Substitutions in an antibody against a DUF551 protein

The binder covers a set of strands and adjoining loops on a DUF551 domain-containing protein from Enterobacterales, a surface with both hydrophobic and polar stretches. It is an antibody Fv, numbered sequentially along each chain. Its residues are marked heavy or light, and unmarked residues belong to the target. All structures are predicted, and the outcomes are computed from them rather than measured.

Target: MKWISVGDSLPETRSQFQMVIVASNKGIGVANYNKVNGFERVVLNGGTQYSRLEISHWMYLPEDPVS

Starting binder: VH: EVQLVESGGGLVQPGGSLRLSCAASGYTFSILFIHWVRQAPGKGLEWVGMIIPVIGHTRFNPNFKDRFTISADTSKNTAYLQMNSLRAEDTAVYYCATLHNPLTNSWYWGQGTLVTVSS VL: DIQMTQSPSSLSASVGDRVTITCKSSQSIYNDDIDKNYLAWYQQKPGKAPKLLIYWASNLYSGVPSRFSGSGSGTDFTLTISSLQPEDFATYYCQQTLELPYTFGQGTKVEIK

In silico complex, binder last:
Amino acid sequence: MKWISVGDSLPETRSQFQMVIVASNKGIGVANYNKVNGFERVVLNGGTQYSRLEISHWMYLPEDPVS
Amino acid sequence: EVQLVESGGGLVQPGGSLRLSCAASGYTFSILFIHWVRQAPGKGLEWVGMIIPVIGHTRFNPNFKDRFTISADTSKNTAYLQMNSLRAEDTAVYYCATLHNPLTNSWYWGQGTLVTVSS
Amino acid sequence: DIQMTQSPSSLSASVGDRVTITCKSSQSIYNDDIDKNYLAWYQQKPGKAPKLLIYWASNLYSGVPSRFSGSGSGTDFTLTISSLQPEDFATYYCQQTLELPYTFGQGTKVEIK
Repeated sequence: MKWISVGDSLPETRSQFQMVIVASNKGIGVANYNKVNGFERVVLNGGTQYSRLEISHWMYLPEDPVS
Repeated sequence: EVQLVESGGGLVQPGGSLRLSCAASGYTFSILFIHWVRQAPGKGLEWVGMIIPVIGHTRFNPNFKDRFTISADTSKNTAYLQMNSLRAEDTAVYYCATLHNPLTNSWYWGQGTLVTVSS
Repeated sequence: DIQMTQSPSSLSASVGDRVTITCKSSQSIYNDDIDKNYLAWYQQKPGKAPKLLIYWASNLYSGVPSRFSGSGSGTDFTLTISSLQPEDFATYYCQQTLELPYTFGQGTKVEIK
């Protein structure tokens, strides 16, 4: 799995939202990606939530094995 | 529902090593974060560290210096706490926990595994 | 690091008493991005994992009896049990999750008088 810079590309959404791994200056965690609002509902370090945070890099989560 | 089961606790001499396991199960199961928390007998709770298993990213409480490491095997849905150079003050029940609901910051907790460091 | 200090360390009370426990953080745990305080209250009985009572300082977790309430903001927080019941004799912890390392108060043991 590789980090993708937000300057290179942004997540593709299969529905209204796409959950992704994110990196920021405040830590690493997960967020929802929405083409209208960008990265939202950020949870860093397993317990610290932000509504808005500048994201530098992201990755897709692994897909379920048989979906 | 997610279930977490810690194992690997026991009696160990000072200076020894021990590896704890945290096995996770449940059909809505996506382990995004695993925390380790310990509690010495009659004492409070102390956060040890965390891992994001899918990328191997870890963070630690600085109080543990370089004696503890956290790893994961995603194929087994298991996280590990490797404890080295154990001291009497490391005697504690060790819990693993995972984030259940970010809106409430609620965690699922295991039942804990006891580590006793004694001559 | 953010230190969490609880008061008192222990107390004795009777069934029906009003119990108040305080928790002070060494710095503000208010997050202005989401307009919330990153404080939780936990109950723990011997041999059991902690159970969440209160999140965001004042929100009652689902299934927790309404006699439990939380208040405060910034650095000063309070857990109140309005009428103590036999099942409430336990140790109570506050926790901050604003920044790593996540930290707990030292605990408050509530005992039967």

Each trial alters the parent sequence, meaning the best design so far.

1. Heavy Met50 rests against Asn45 and heavy Ile52 against Ile28, while light Tyr38 contacts Thr48 and Gln49. With serine, leucine and glutamine in their respective places, does the binder bind more or less avidly? More avidly, the prediction says, and this becomes the parent sequence. Both new heavy residues only graze the target, light Gln38 hydrogen-bonds to Gln49, and heavy Ile31 gains contact with Met19 and Leu61. These new contacts may help, but no single substitution can take the credit.

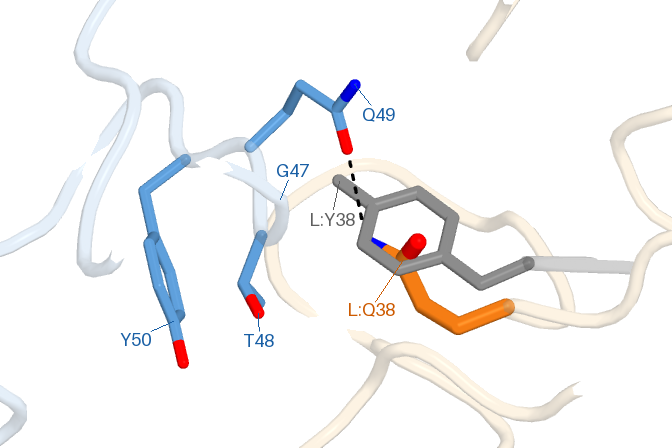
Glutamine (orange) in place of light Tyr38 (gray), with target residues Gly47 to Tyr50 in blue. Each close-up shows one of several predicted models, with close polar atoms joined by dashes; the description keeps to bonds found in a majority of the models.

2. Light Tyr102 hydrogen-bonds to the backbone of Leu44, Gly47 and Thr48, and to the Thr48 side chain. Can proline in its place be regarded as beneficial? No, it is predicted to be highly detrimental. No reliable binding pose emerges, plausibly because proline has neither tyrosine's reach nor its hydroxyl.

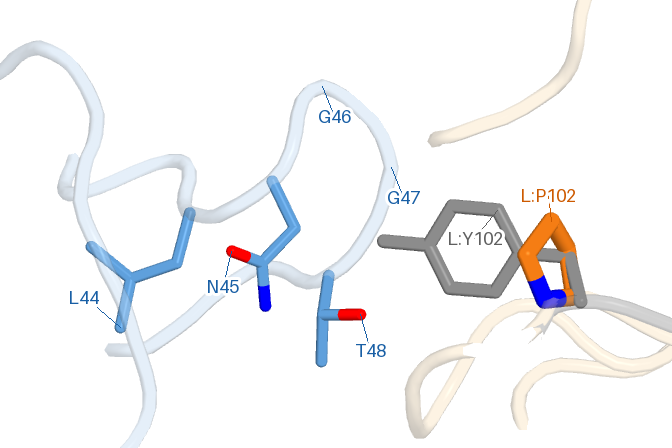
Proline in place of light Tyr102, overlaid on the earlier pose beside target Leu44 to Thr48.

3. Heavy Ile31 touches Met19 and Leu61, heavy Leu103 has no consistent partner, and light Leu100 lies against Asn45. Would asparagine, valine and aspartate in their respective places tighten or loosen the grip? Loosen it greatly, in the model. Heavy Val103 reaches Arg41, but heavy Asn31 loses Met19, and light Asp100 only brushes Asn45 and Thr48. Lost nonpolar packing may be responsible, though the three effects cannot be separated.

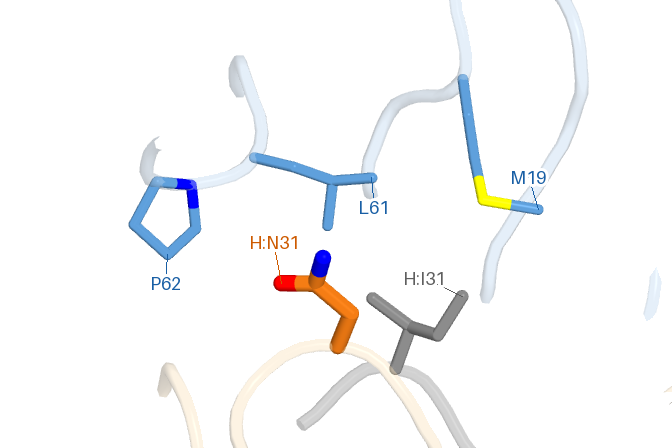
Asparagine in place of heavy Ile31, with target Met19, Leu61 and Pro62.

4. Light Trp56 makes only glancing contact with Gln49. Is glutamine in its place bad news for binding? Yes, very bad news for predicted binding. The glancing contact persists, but heavy Asn105 and light Gln38 lose their hydrogen bonds to Gln49, and light Asp33 loses its bond to Leu53. The bulky ring perhaps holds neighbouring side chains in position.

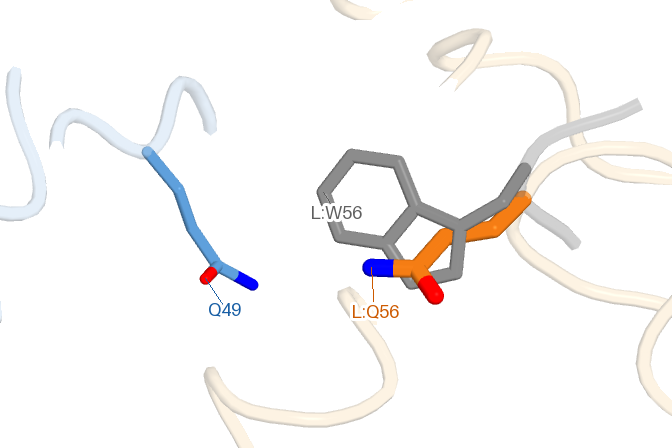
Glutamine in place of light Trp56, with target Gln49.

5. Light Ile34 sits against Gln49 and Tyr50. Would tyrosine in its place be a gain or a loss? A predicted gain, and it joins the parent sequence. Its partners stay the same, so the contacts alone do not explain the result. An aromatic ring may simply cover them better.

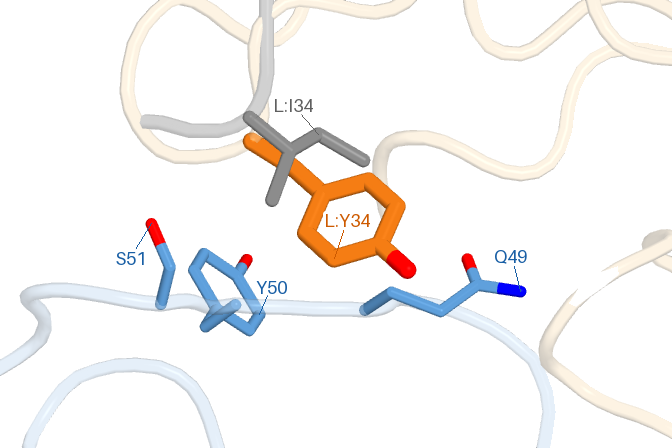
Tyrosine in place of light Ile34, with target Gln49, Tyr50 and Ser51.

6. Heavy Ser50 just reaches Asn45. What would you expect from threonine in its place? Expect roughly unchanged binding, so serine stays. Threonine also skims Asn45, and its extra methyl group seems to add nothing useful.

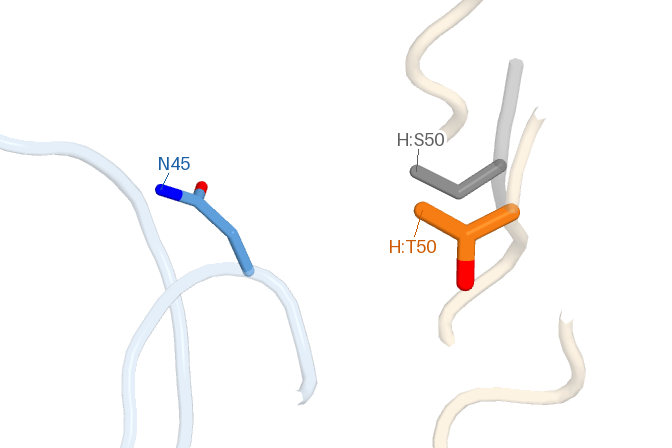
Threonine in place of heavy Ser50, with target Asn45.

7. With asparagine in place of light Leu100, which leans on Asn45, is binding more or less avid? Less avid, as modelled. The new amide hydrogen-bonds to the Asn45 backbone, but the packing there goes, and heavy Leu99 loses Gly46 and Gly47. The added bond apparently fails to repay the lost packing.

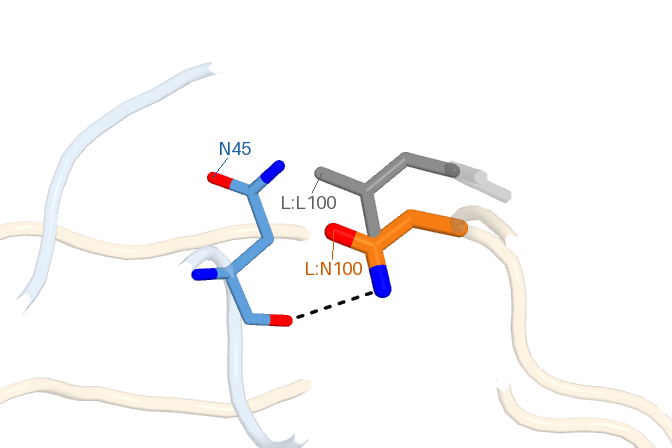
Asparagine in place of light Leu100, with target Asn45.

8. Heavy Ile31 contacts Met19 and Leu61, light Asp33 hydrogen-bonds along Ser51, Arg52 and Leu53, and light Gln38 bonds to Gln49. Are tyrosine, tryptophan and asparagine in their respective places beneficial? No, they are computed to be severely detrimental, and the binder finds no dependable pose. Tryptophan could disrupt the aspartate's bonds, but this trial does not isolate it.

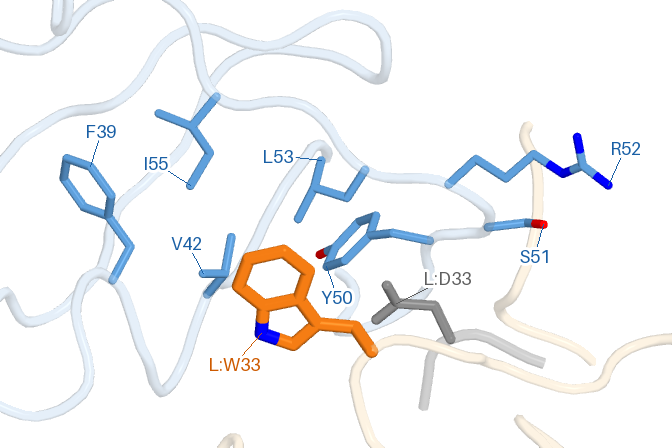
Tryptophan in place of light Asp33, with target residues including Tyr50 to Leu53.

9. Light Asp32 and light Thr97 bond through their backbones to Arg52 and Thr48 respectively, and light Glu99 grazes Thr48. Would arginine, histidine and tyrosine in their places, in that order, tighten or loosen the grip? Loosen it sharply, by prediction. Light His97 keeps its bond and adds one to Gly47, but the other two make no lasting contact, and light Asp33 loses its bond to the Ser51 side chain. Disturbance of that aspartate's loop may contribute.

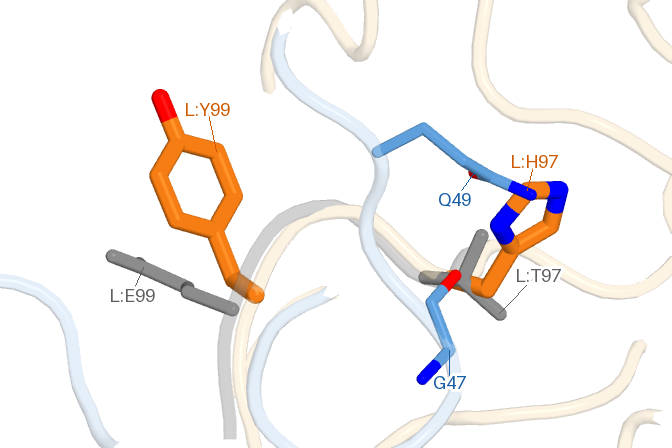
Histidine and tyrosine in place of light Thr97 and light Glu99, with target Gly47 and Gln49.

10. Heavy Asn105 hydrogen-bonds to Gln49. Is leucine in its place bad news? Yes, predicted binding weakens. Leucine is similar in size but only brushes Gln49, and its inability to form the hydrogen bond is the likely cost.

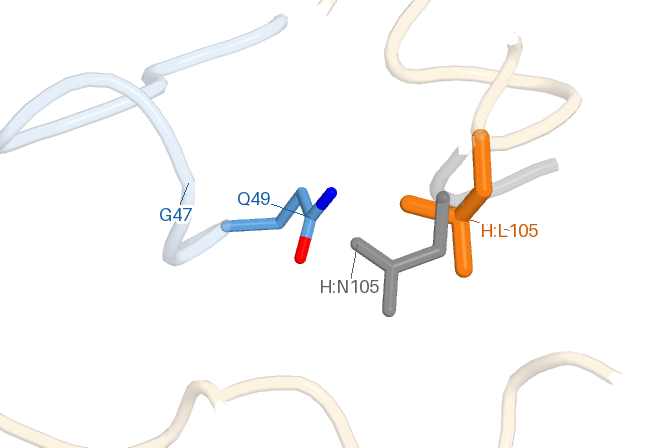
Leucine in place of heavy Asn105, with target Gly47 and Gln49.

11. Would threonine in place of light Leu100, the residue resting on Asn45, be a gain or a loss? Neither one, as computed, and leucine stays. Threonine preserves the packing that asparagine and aspartate give up, which suggests that this contact matters more than a strictly hydrophobic side chain.

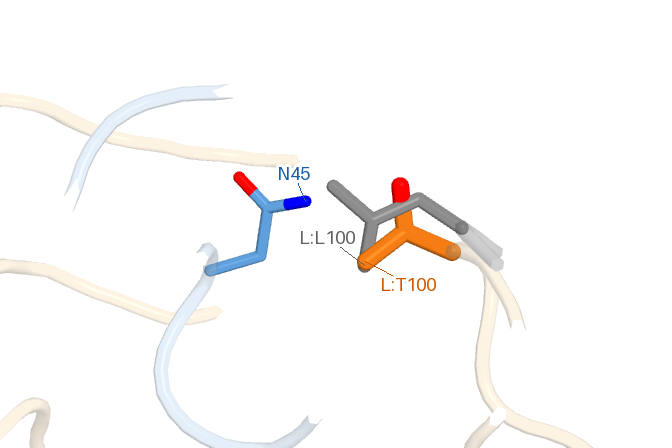
Threonine in place of light Leu100, with target Asn45.

12. Heavy Asn105 bonds to Gln49, light Asp33 bonds along Ser51 to Leu53, and light Tyr34 covers Gln49 and Tyr50. What would you expect from glutamine in place of each of the first two and leucine in place of the third? Expect much weaker binding. Heavy Gln105 loses the Gln49 bond, light Gln33 keeps only part of the aspartate's network, and light Leu34 loses Tyr50. The longer polar side chains may fit poorly, though the blame cannot be apportioned.

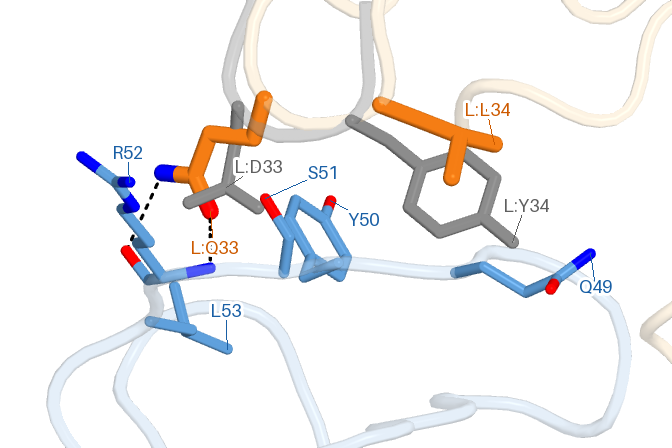
Glutamine and leucine in place of light Asp33 and light Tyr34, with target Gln49 to Leu53.

13. Light Asp33 hydrogen-bonds to the Ser51 side chain and the backbone from Ser51 to Leu53. With valine in its place, does the binder bind more or less avidly? Far less avidly, the model suggests, and no trustworthy pose appears. Valine's side chain cannot accept hydrogen bonds, which points to the carboxylate as an anchor.

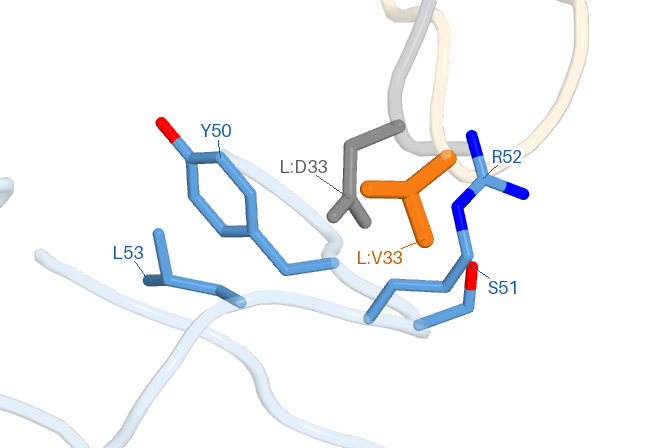
Valine in place of light Asp33, overlaid on the earlier pose beside target Tyr50 to Leu53.

14. Heavy Arg59 skims Gly27, Ile28 and Asn45. Can glutamine in its place be regarded as beneficial? No, it is predicted to be inconsequential, and arginine stays. Glutamine nestles against Asn45 and hydrogen-bonds to it, while heavy Ile55 loses Met1, so the changes may cancel.

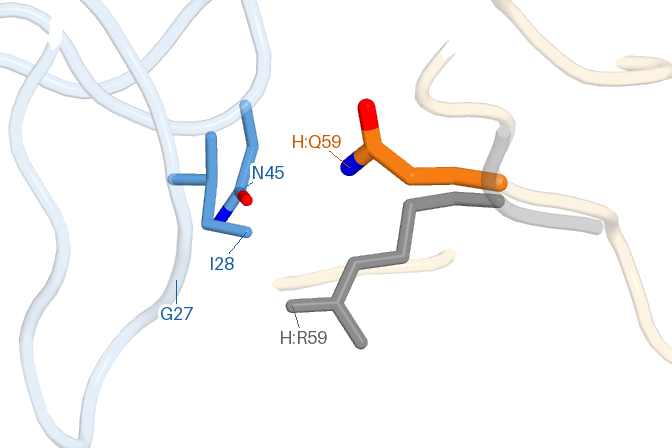
Glutamine in place of heavy Arg59, with target Gly27, Ile28 and Asn45.

15. Light Tyr102 lies against Gly47 and hydrogen-bonds to Gly47 and Thr48. Would isoleucine in its place tighten or loosen the grip? Loosen it drastically, in the prediction. The binder adopts a different pose, with isoleucine merely grazing Val36. As with proline, a nonpolar side chain seems unable to stand in for the ring and its hydroxyl.

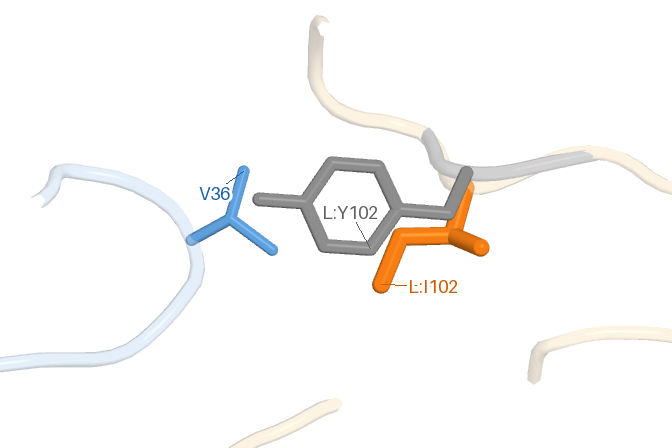
Isoleucine in place of light Tyr102 near target Val36, with the earlier binder overlaid on the variant's pose.

The best design is the one from trial 5, predicted to bind far better than the start. It carries serine in place of heavy Met50, leucine in place of heavy Ile52, tyrosine in place of light Ile34 and glutamine in place of light Tyr38.

Final binder: VH: EVQLVESGGGLVQPGGSLRLSCAASGYTFSILFIHWVRQAPGKGLEWVGSILPVIGHTRFNPNFKDRFTISADTSKNTAYLQMNSLRAEDTAVYYCATLHNPLTNSWYWGQGTLVTVSS VL: DIQMTQSPSSLSASVGDRVTITCKSSQSIYNDDYDKNQLAWYQQKPGKAPKLLIYWASNLYSGVPSRFSGSGSGTDFTLTISSLQPEDFATYYCQQTLELPYTFGQGTKVEIK

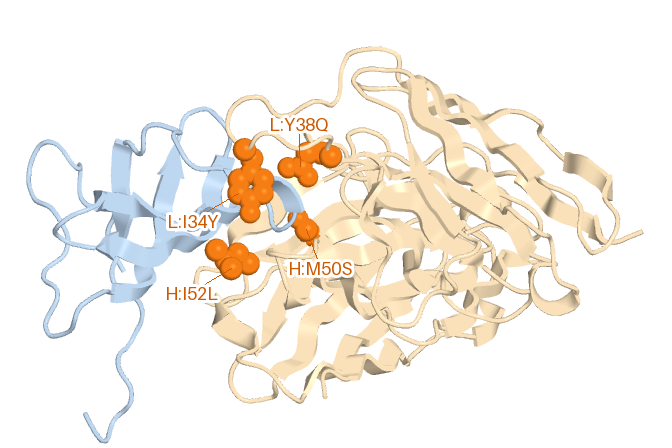
The final complex, with the target pale blue, the binder pale orange and the substituted side chains as orange spheres.

The predictions favor a binder that satisfies the target's backbone and polar side chains from Asn45 to Leu53. The clearest anchors are light Tyr102, with its ring and hydroxyl at Gly47 and Thr48, and light Asp33, with its short carboxylate at Ser51 to Leu53. Around Gln49 and Tyr50 they favor the amide of heavy Asn105 and the aromatic rings of light Trp56 and light Tyr34. Light Gln38 bonds there too, and heavy Ile31 covers hydrophobic Met19 and Leu61, though neither is tested alone.

Light position 100 does best with a side chain that packs against Asn45, either leucine or threonine. Heavy position 50 tolerates serine or threonine, and heavy position 59 arginine or glutamine. The predictions argue against putting nonpolar side chains at the hydrogen-bonding anchors, and against removing a large ring merely because its direct contact looks small.